Q: What surface of the target does this binder cover?

A: The target is a MobC family plasmid mobilization relaxosome protein from the Terrabacteria group. The 90-residue minibinder covers a largely hydrophobic face formed by two long helices, along with the extended loop leading into them. All structures and changes in binding here come from computation, not measurement.

Q: The target sequence is MDTYDPNKTEQIHILLTASEKNLLRLNAAHAGCTLSEYVRQTAVYSTPPSPIIVDMDELTRLHFELRKEGVNLNQLVRAINTYGAEEVDAEVIARTIARVDAALDEVGGWIIGVREQFKRNE

The starting binder is MSDEEFEEIVKAIESEEFILISDDPEGAFEILIDMLEILENRLTALKNLIGKGILPSIAAELIKKLEKQVSDLRFFVEIVKIRIEKKEKS

Predicted structure:
């Protein structure tokens, strides 16, 4: 604390690694602030950073669904290449395309949700 | 995602207005890369079927959707990569 202010009477304790403390000092220096003023301005008086949360369980589930439908599509392509398109049931083609589309809708929803987290509050 | 939207997001990450929170960000990046590869392979497979004249009209819409999702996911992979690289430099 570089400046005494009699109205600033409260303190908090935060445990940091040496590297974390050095990074905090560097950030404050870059902003032209004391360490205390930097924390105050970023944590008390400004909009806090918006977290972008990557849920590993959800991402793993999406990955599994994509692999599953990819296997089905590959099997369809191989059947068409081997036997010709006229030997593959049109309903099988339509169902396979629909299943891929459904998996893509789930991935698209996840992408949109993550992108919405990047927007700033106004 | 437009180039302008991508640049705005990168600027926000570089200014630390957004924090990527994951227990395993490198693992998340690897899954995303594999998902991108899967989507690109699916796009190639569908275009092959169109080239053979096989696809119903709904498949043309699926290809447009897939191209959009490949583009969006590619941008997101780059955003996550930038965040991981920034974390490693600090």
């Amino acid at each position: 604390m570089d400046t005494y202010d009699p109205n600033k009477t409260e303190q908090i304790h935060i445990l940091l690694t040496a590297s974390e403390k050095n990074l905090l000092r560097l950030n404050a220096a870059h902003a032209g602030c004391t360490l205390s003023e930097y924390v105050r301005q970023t944590a008390v008086y400004s909009t806090p950073p918006s977290p972008i949360i990557v849920d590993m369980d959800e991402l793993t589930r999406l990955h599994f669904e994509l692999r599953k439908e990819g296997v089905n599509l590959n099997q369809l392509v191989r059947a068409i290449n081997t036997y010709g398109a006229e030997e593959v049931d049109a309903e099988v083609i339509a169902r396979t395309i629909a299943r891929v589309d459904a998996a893509l809708d789930e991935v698209g929803g996840w992408i949109i949700g993550v992108r919405e987290q990047f927007k700033r509050n106004e | 995602m437009s180039d302008e939207e991508f640049e705005e997001i990168v600027k926000a990450i570089e200014s630390e207005e957004f924090i990527l929170i994951s227990d395993d960000p490198e693992g998340a990046f690897e899954i995303l890369i594999d998902m991108l590869e899967i989507l690109e392979n699916r796009l190639t497979a569908l275009k092959n079927l169109i080239g053979k004249g096989i696809l119903p009209s709904i498949a043309a819409e699926l290809i447009k959707k897939l191209e959009k999702q490949v583009s969006d996911l590619r941008f997101f992979v780059e955003i996550v990569k930038i965040r991981i690289e920034k974390k490693e430099k600090s």

What happens with the binder replacements Ile21Glu and Lys52Ala?

A: They are predicted to be harmful. In the starting binder, loop residue Ile21 rests on target Pro51 and forms backbone hydrogen bonds with target Ile52 and Val54, while Lys52 in helix 2 hydrogen-bonds to target Asn81. The variant cannot be placed reliably, so the fate of these contacts is unknown. The start remains the working design.

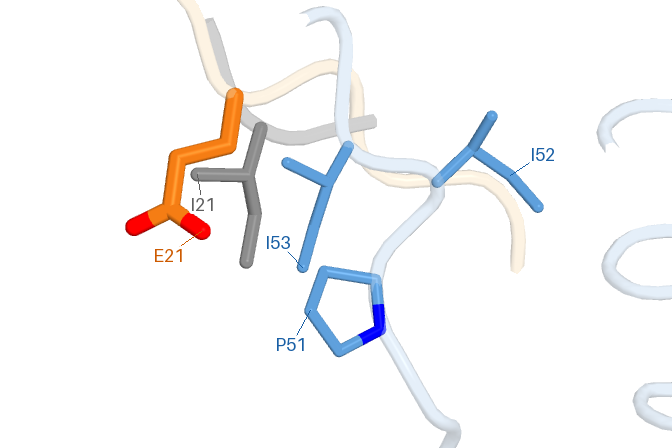
Ile21Glu beside target Pro51, Ile52 and Ile53, with the old side chain gray, the new one orange and target residues blue. Throughout, dashed lines are the polar contacts of just the one model drawn; the text counts only contacts that most of the models share.

Q: What about Ala12Arg with Phe76Leu?

A: This pair is predicted to be helpful and gives the new working design. In binder helix 1, Arg12 grazes target Phe118, where alanine has no steady contact. In helix 3, Leu76 keeps phenylalanine's contacts with target Trp110 and Val114. Binder Leu20, Asp72 and Leu73 gain packing against target Val54, Arg115 and Ile111, respectively. The smaller leucine may let the helix settle closer, but neither replacement is isolated.

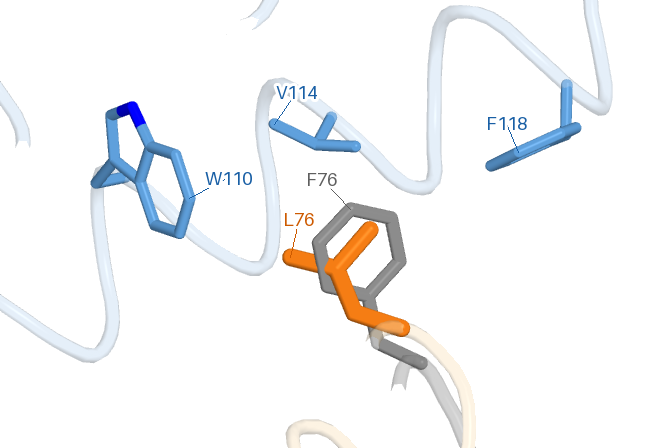
Phe76Leu with target Trp110, Val114 and Phe118.

Q: And Lys52Leu with Ile79Ala?

A: The prediction is harmful, so neither is kept. Binder Leu52 cannot make lysine's hydrogen bond and only brushes target Ile80 and Asn81. In binder helix 3, Ala79 loses isoleucine's packing against target Phe118. Either loss could matter.

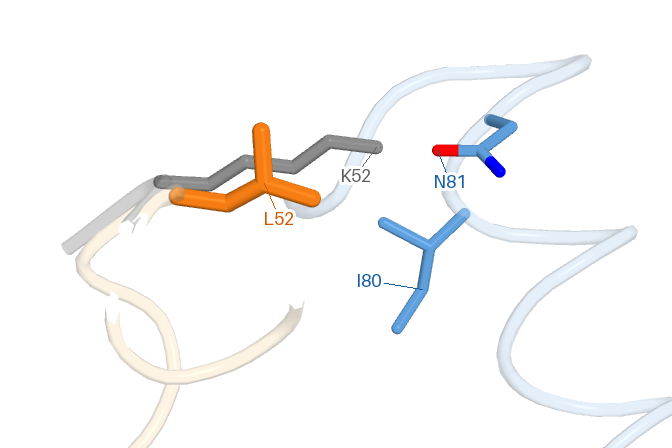
Lys52Leu near target Ile80 and Asn81, with the old binder laid onto the new pose.

Q: How do Leu49Phe and Leu76Lys fare?

A: They are predicted to be very harmful and are dropped. The binder's Leu49 normally meets target Val77, and its Leu76 meets target Trp110 and Val114. A bulky ring may crowd the first site, and a charge may suit the second poorly, but there is no dependable pose to confirm either idea.

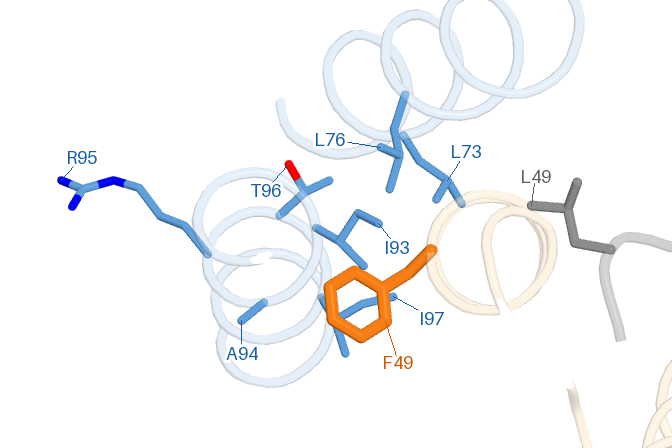
Leu49Phe laid onto the earlier pose, near target Leu73, Leu76, Ile93 and Ile97.

Q: What does Asp24Ile do alone?

A: It is predicted to be harmful and is left behind. This binder loop position trades a faint contact with target Met56 for one with Val54. The pose shifts, separating binder Phe18 from target Phe118 and binder Leu20 from target Val54, and breaking binder Ile19's backbone bond to target Ile52. Aspartate may help shape the loop that positions them.

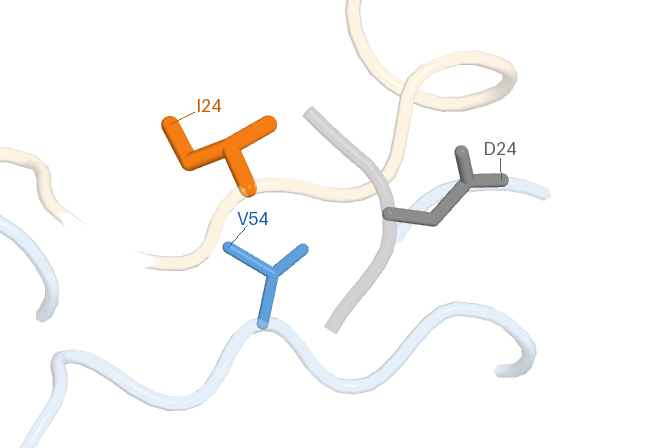
Asp24Ile near target Val54, with the old binder laid onto the new pose.

Q: What about Ala28Ile and Leu32Val, in helix 2?

A: Together they are predicted to be harmful, so the working design stands. Binder Ile28 packs against target Val54, Met56 and Leu59, which alanine scarcely reaches. However, binder Val32 retains little of leucine's contact with target Leu59 and Trp110. That loss may outweigh the gain.

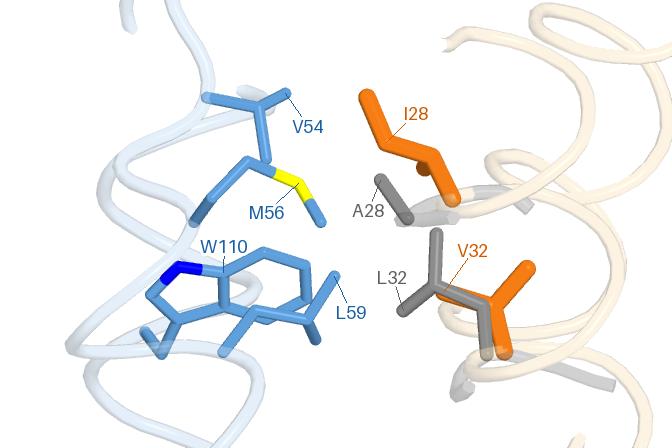
Ala28Ile and Leu32Val with target Val54, Met56, Leu59 and Trp110.

Q: Suppose Ile21Glu comes with Asp72Asn?

A: That design is predicted to be harmful and is set aside. Binder Glu21 keeps the backbone bonds and lies against target Pro51 and Ile53. Binder Asn72 still touches target Ile111 but loses aspartate's salt bridge to target Arg115. Both Glu21 designs fare worse, suggesting that charge suits this nonpolar patch poorly, though each includes another replacement.

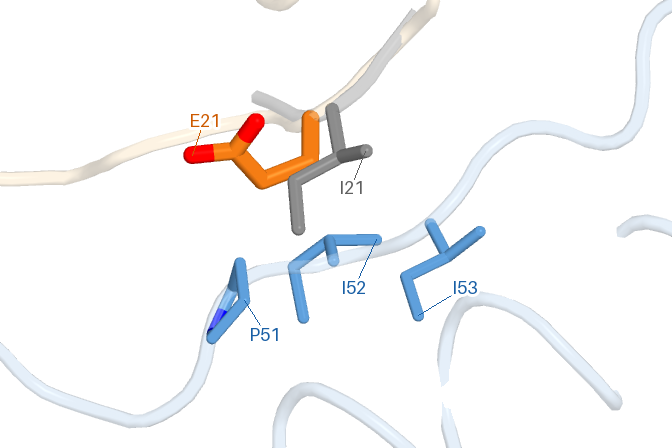
Ile21Glu with target Pro51, Ile52 and Ile53.

Q: And Met35Asn with Gln69Tyr?

A: These are predicted to be severely harmful, and neither carries forward. Binder Met35 nestles among target Leu59, His63, Leu66 and Val107, while binder Gln69 hydrogen-bonds to the backbone of target Leu104. Short, polar asparagine probably fills that pocket badly, and tyrosine may not fit, but the variant's placement is too uncertain to tell.

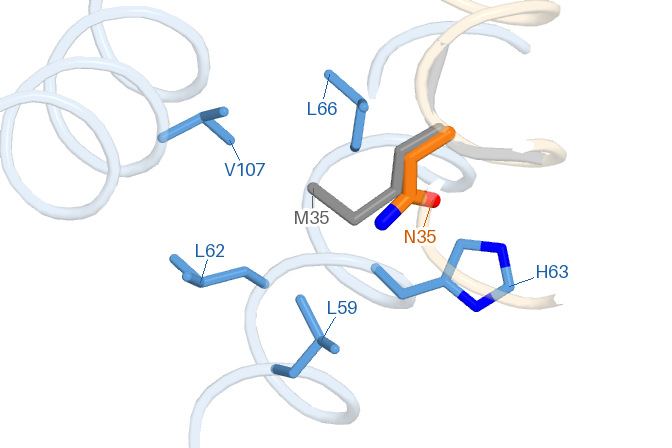
Met35Asn laid onto the earlier pose, among target Leu59, His63, Leu66 and Val107.

Q: What comes of Leu55Gln?

A: It is predicted to be harmless, with no real gain, so leucine stays. This binder loop residue only skims target Ile80, and glutamine makes no steady contact, so there seems little to lose.

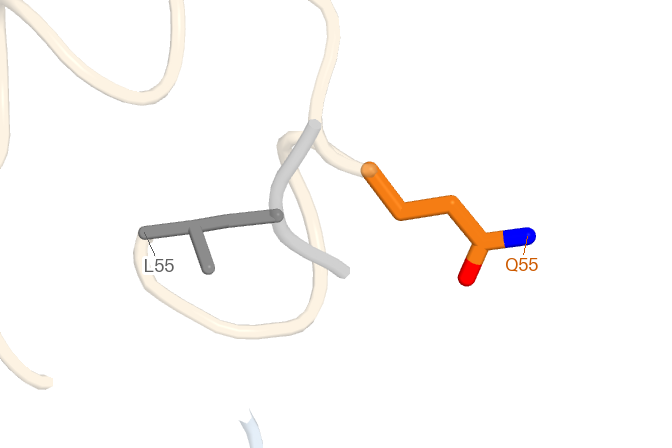
Leu55Gln, with the old binder laid onto the new pose.

Q: How about Leu20Tyr with Ile79Glu?

A: The pair is predicted to be harmful and is discarded. Binder Tyr20 gives up leucine's packing against target Val54 and just reaches target Ile52. Binder Glu79 still meets target Phe118, now putting a charge beside the ring. The pose shifts, and despite some new contacts, binder Phe18, Ile19 and Ile21 each lose an interaction. Disturbing that stretch may be the cost.

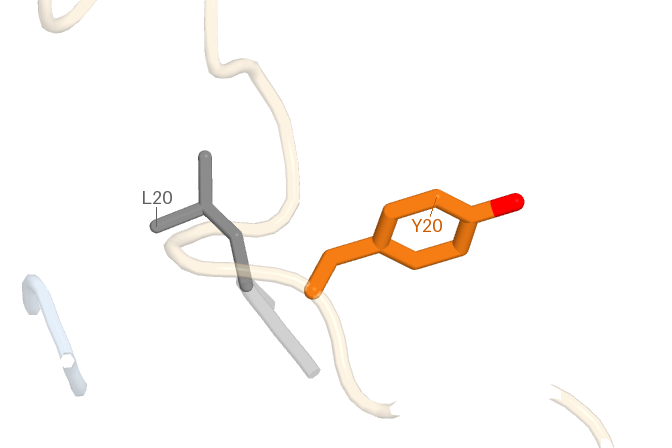
Leu20Tyr, with the old binder laid onto the new pose.

Q: What if Arg42Asp accompanies the reversal Leu76Phe?

A: The combination is predicted to be harmless but no better, and is not adopted. Binder Arg42, in helix 2, touches target Leu73 and bonds to the backbone of target Leu66, while binder Leu76 meets target Trp110 and Val114. Neither new residue makes a steady contact. The pose is different, and these contacts do not explain the unchanged outcome.

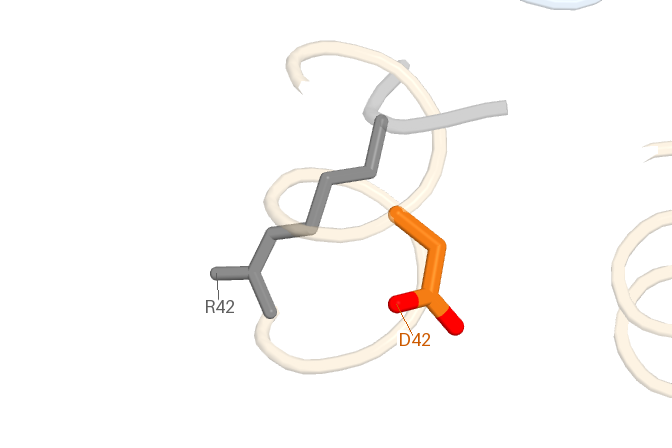
Arg42Asp, with the old binder laid onto the new pose.

Q: And Leu49Val alone?

A: It is predicted to be harmful, so binder Leu49 remains. Both side chains touch target Val77, leaving no clear explanation in the contacts. Valine's shorter reach or weaker preference for helices could contribute.

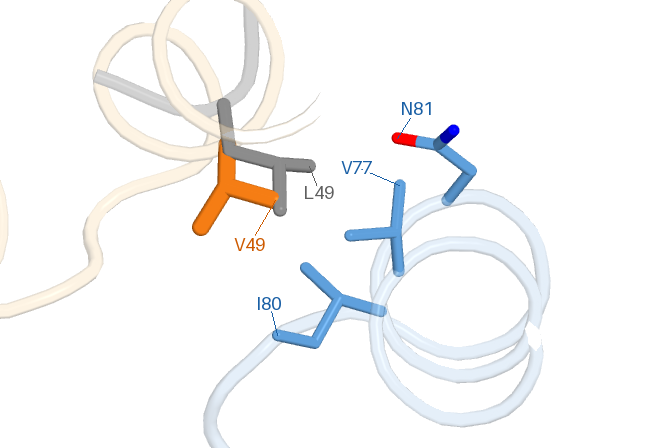
Leu49Val with target Val77, Ile80 and Asn81.

Q: What do Glu5Asp and Glu16Gln do?

A: They are predicted to be harmless, without enough difference to change the working design. Binder position 5, in helix 1, has no steady target contact with either side chain here. Loop position 16 gains only a glancing contact with target Pro49. Both appear peripheral.

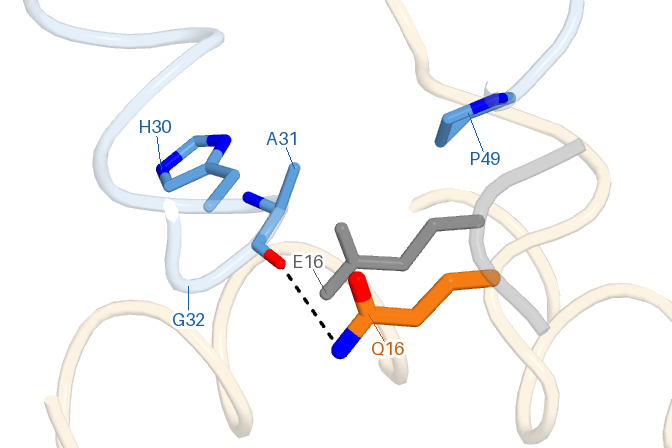
Glu16Gln with target His30, Ala31, Gly32 and Pro49.

Q: And Ile19Ser together with Leu76Phe?

A: This design is predicted to be harmful and is not retained. Binder Ser19 preserves the backbone bond to target Ile52, and binder Phe76 touches target Ile111 as well as Trp110 and Val114. Yet binder Met35, Asp72 and Leu73 lose packing against target Val107, Arg115 and Ile111, respectively. The latter two contacts first appear alongside Leu76, hinting that leucine seats the helix better, although serine may share the blame.

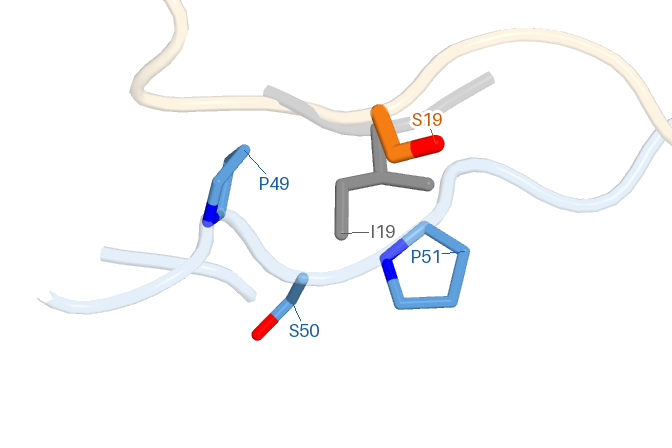
Ile19Ser near target Pro49, Ser50 and Pro51, with the old binder laid onto the new pose.

Q: What about Phe18Glu and Leu32Ala?

A: They are predicted to be very harmful, and both are dropped. Binder Phe18 bridges target Ile52 and Phe118, and binder Leu32 bridges target Leu59 and Trp110. Adding charge at one site and trimming the other plausibly removes important hydrophobic packing, though no trustworthy pose emerges.

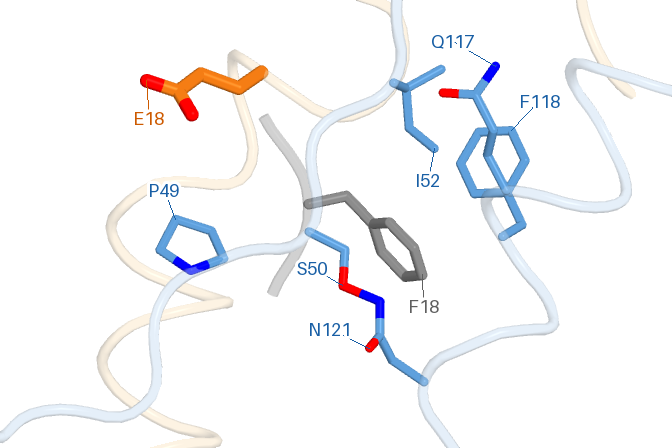
Phe18Glu laid onto the earlier pose, near target Ser50, Ile52, Phe118 and Asn121.

Q: How does Glu5Asp fare with Ala28Met?

A: The pair is predicted to be helpful, and both enter the working design. Binder Met28 lies against target Val54 and Met56, which alanine hardly touches, while binder Asp5 still has no steady contact. Since Glu5Asp also appears in a harmless pair, methionine is the likelier contributor. Isoleucine fills this space too, so its earlier outcome may reflect the accompanying Leu32Val or its more rigid shape.

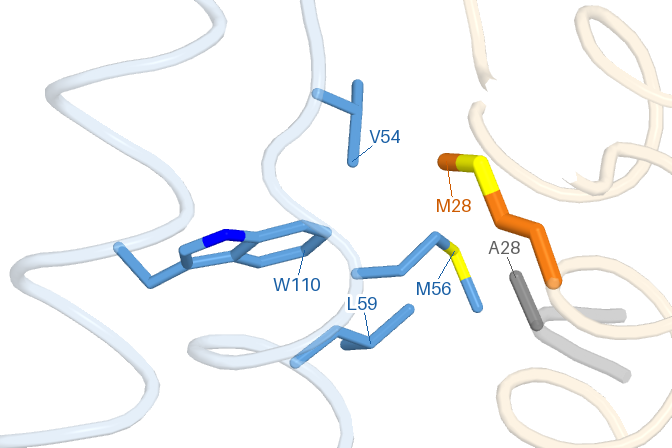
Ala28Met with target Val54, Met56, Leu59 and Trp110.

Q: What happens with Arg42Ile?

A: On its own it is predicted to be helpful, and it carries forward. By now binder Arg42 only packs against target Leu73. Isoleucine keeps that contact and adds target Gly70 and Val100. Glycine leaves a hollow on a helix surface, and in this pose a compact hydrophobic side chain seems to fill it better than a long, charged one.

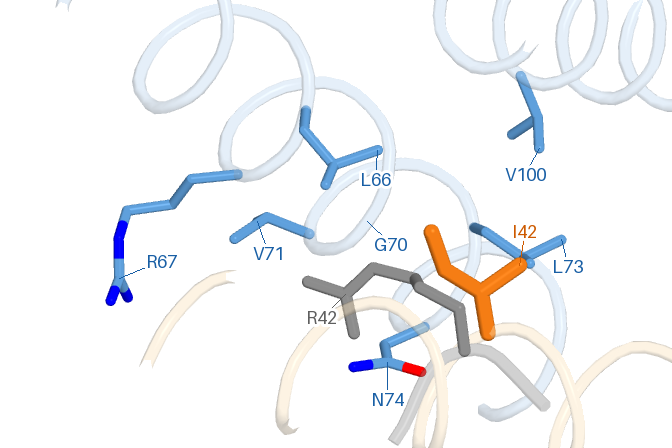
Arg42Ile among target Leu66, Gly70, Leu73 and Val100.

Q: And Ala45Asp with Leu66Thr?

A: These are predicted to be helpful and join the working design. In binder helix 2, Asp45 retains alanine's contact with target Leu73, reaches target Val77 and hydrogen-bonds to target Asn74. In binder helix 3, Thr66 touches target Leu104 more lightly than leucine does. The new polar pairing may outweigh the reduced packing, but the two effects cannot be separated.

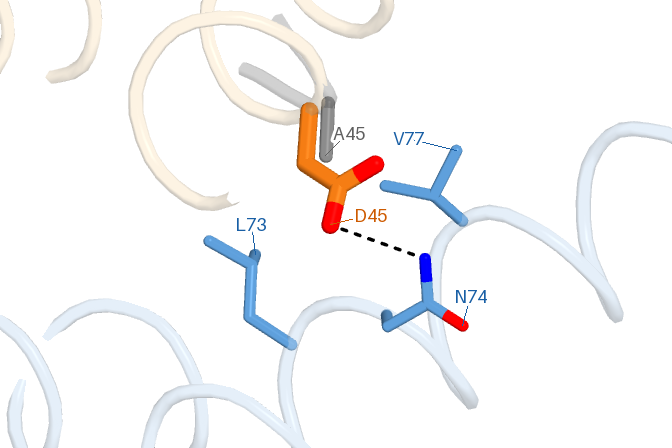
Ala45Asp near target Leu73, Asn74 and Val77, with the old binder laid onto the new pose.

Q: What about Leu73Met and Ile84Val, in helix 3?

A: They are predicted to be harmful and are not kept. Binder Met73 only brushes target Val107 and Ile111, whereas leucine sits firmly against Ile111. That loosening may matter despite contacts gained elsewhere. Binder position 84 has no steady target contact either way, though it could affect the binder's own fold.

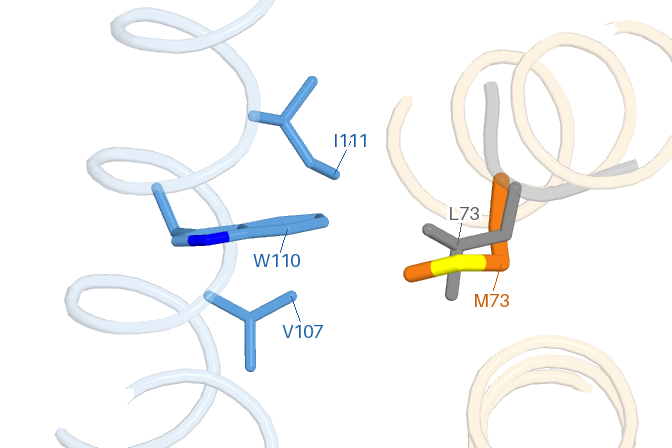
Leu73Met with target Val107, Trp110 and Ile111.

Q: Which design is best overall?

A: The one carrying Glu5Asp, Ala12Arg, Ala28Met, Arg42Ile, Ala45Asp, Leu66Thr and Phe76Leu. It is predicted to be far better than the start, with a confidently modelled interface. Its sequence is MSDEDFEEIVKRIESEEFILISDDPEGMFEILIDMLEILENILTDLKNLIGKGILPSIAAELIKKTEKQVSDLRFLVEIVKIRIEKKEKS

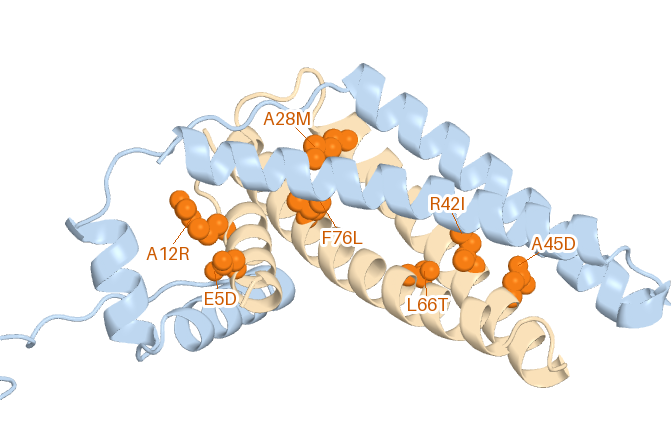
The whole final complex, with the target pale blue, the binder pale orange and side chains that differ from the start as orange spheres.

Q: What does this target want from a binder?

A: The predictions favor continuous hydrophobic packing along its helices. Binder Met28 covers target Val54 and Met56, binder Met35 fills the pocket around target Leu59 and Leu66, and binder Ile42 sits over target Gly70. Leucines at binder positions 49, 73 and 76 meet target Val77, Ile111 and Trp110, respectively. Along the target's loop, the favored arrangement has aromatic binder Phe18 linking target Ile52 to Phe118, with binder Ile21 pairing backbone to backbone.

They also favor polar partners around that core: binder Asp45 with target Asn74, binder Lys52 with target Asn81, and binder Gln69 with the backbone of target Leu104. Binder positions 5, 16 and 55 appear tolerant of the replacements tried.

The predictions argue against charge at binder positions 18, 21 and 76, shorter side chains at 32 and 35, resizing Leu49, and loop replacements at 20 or 24 that shift the pose. Most of those cautions rest on paired replacements, so the clearest guidance is to keep binder Asp24 and Leu49 and to place isoleucine at 42.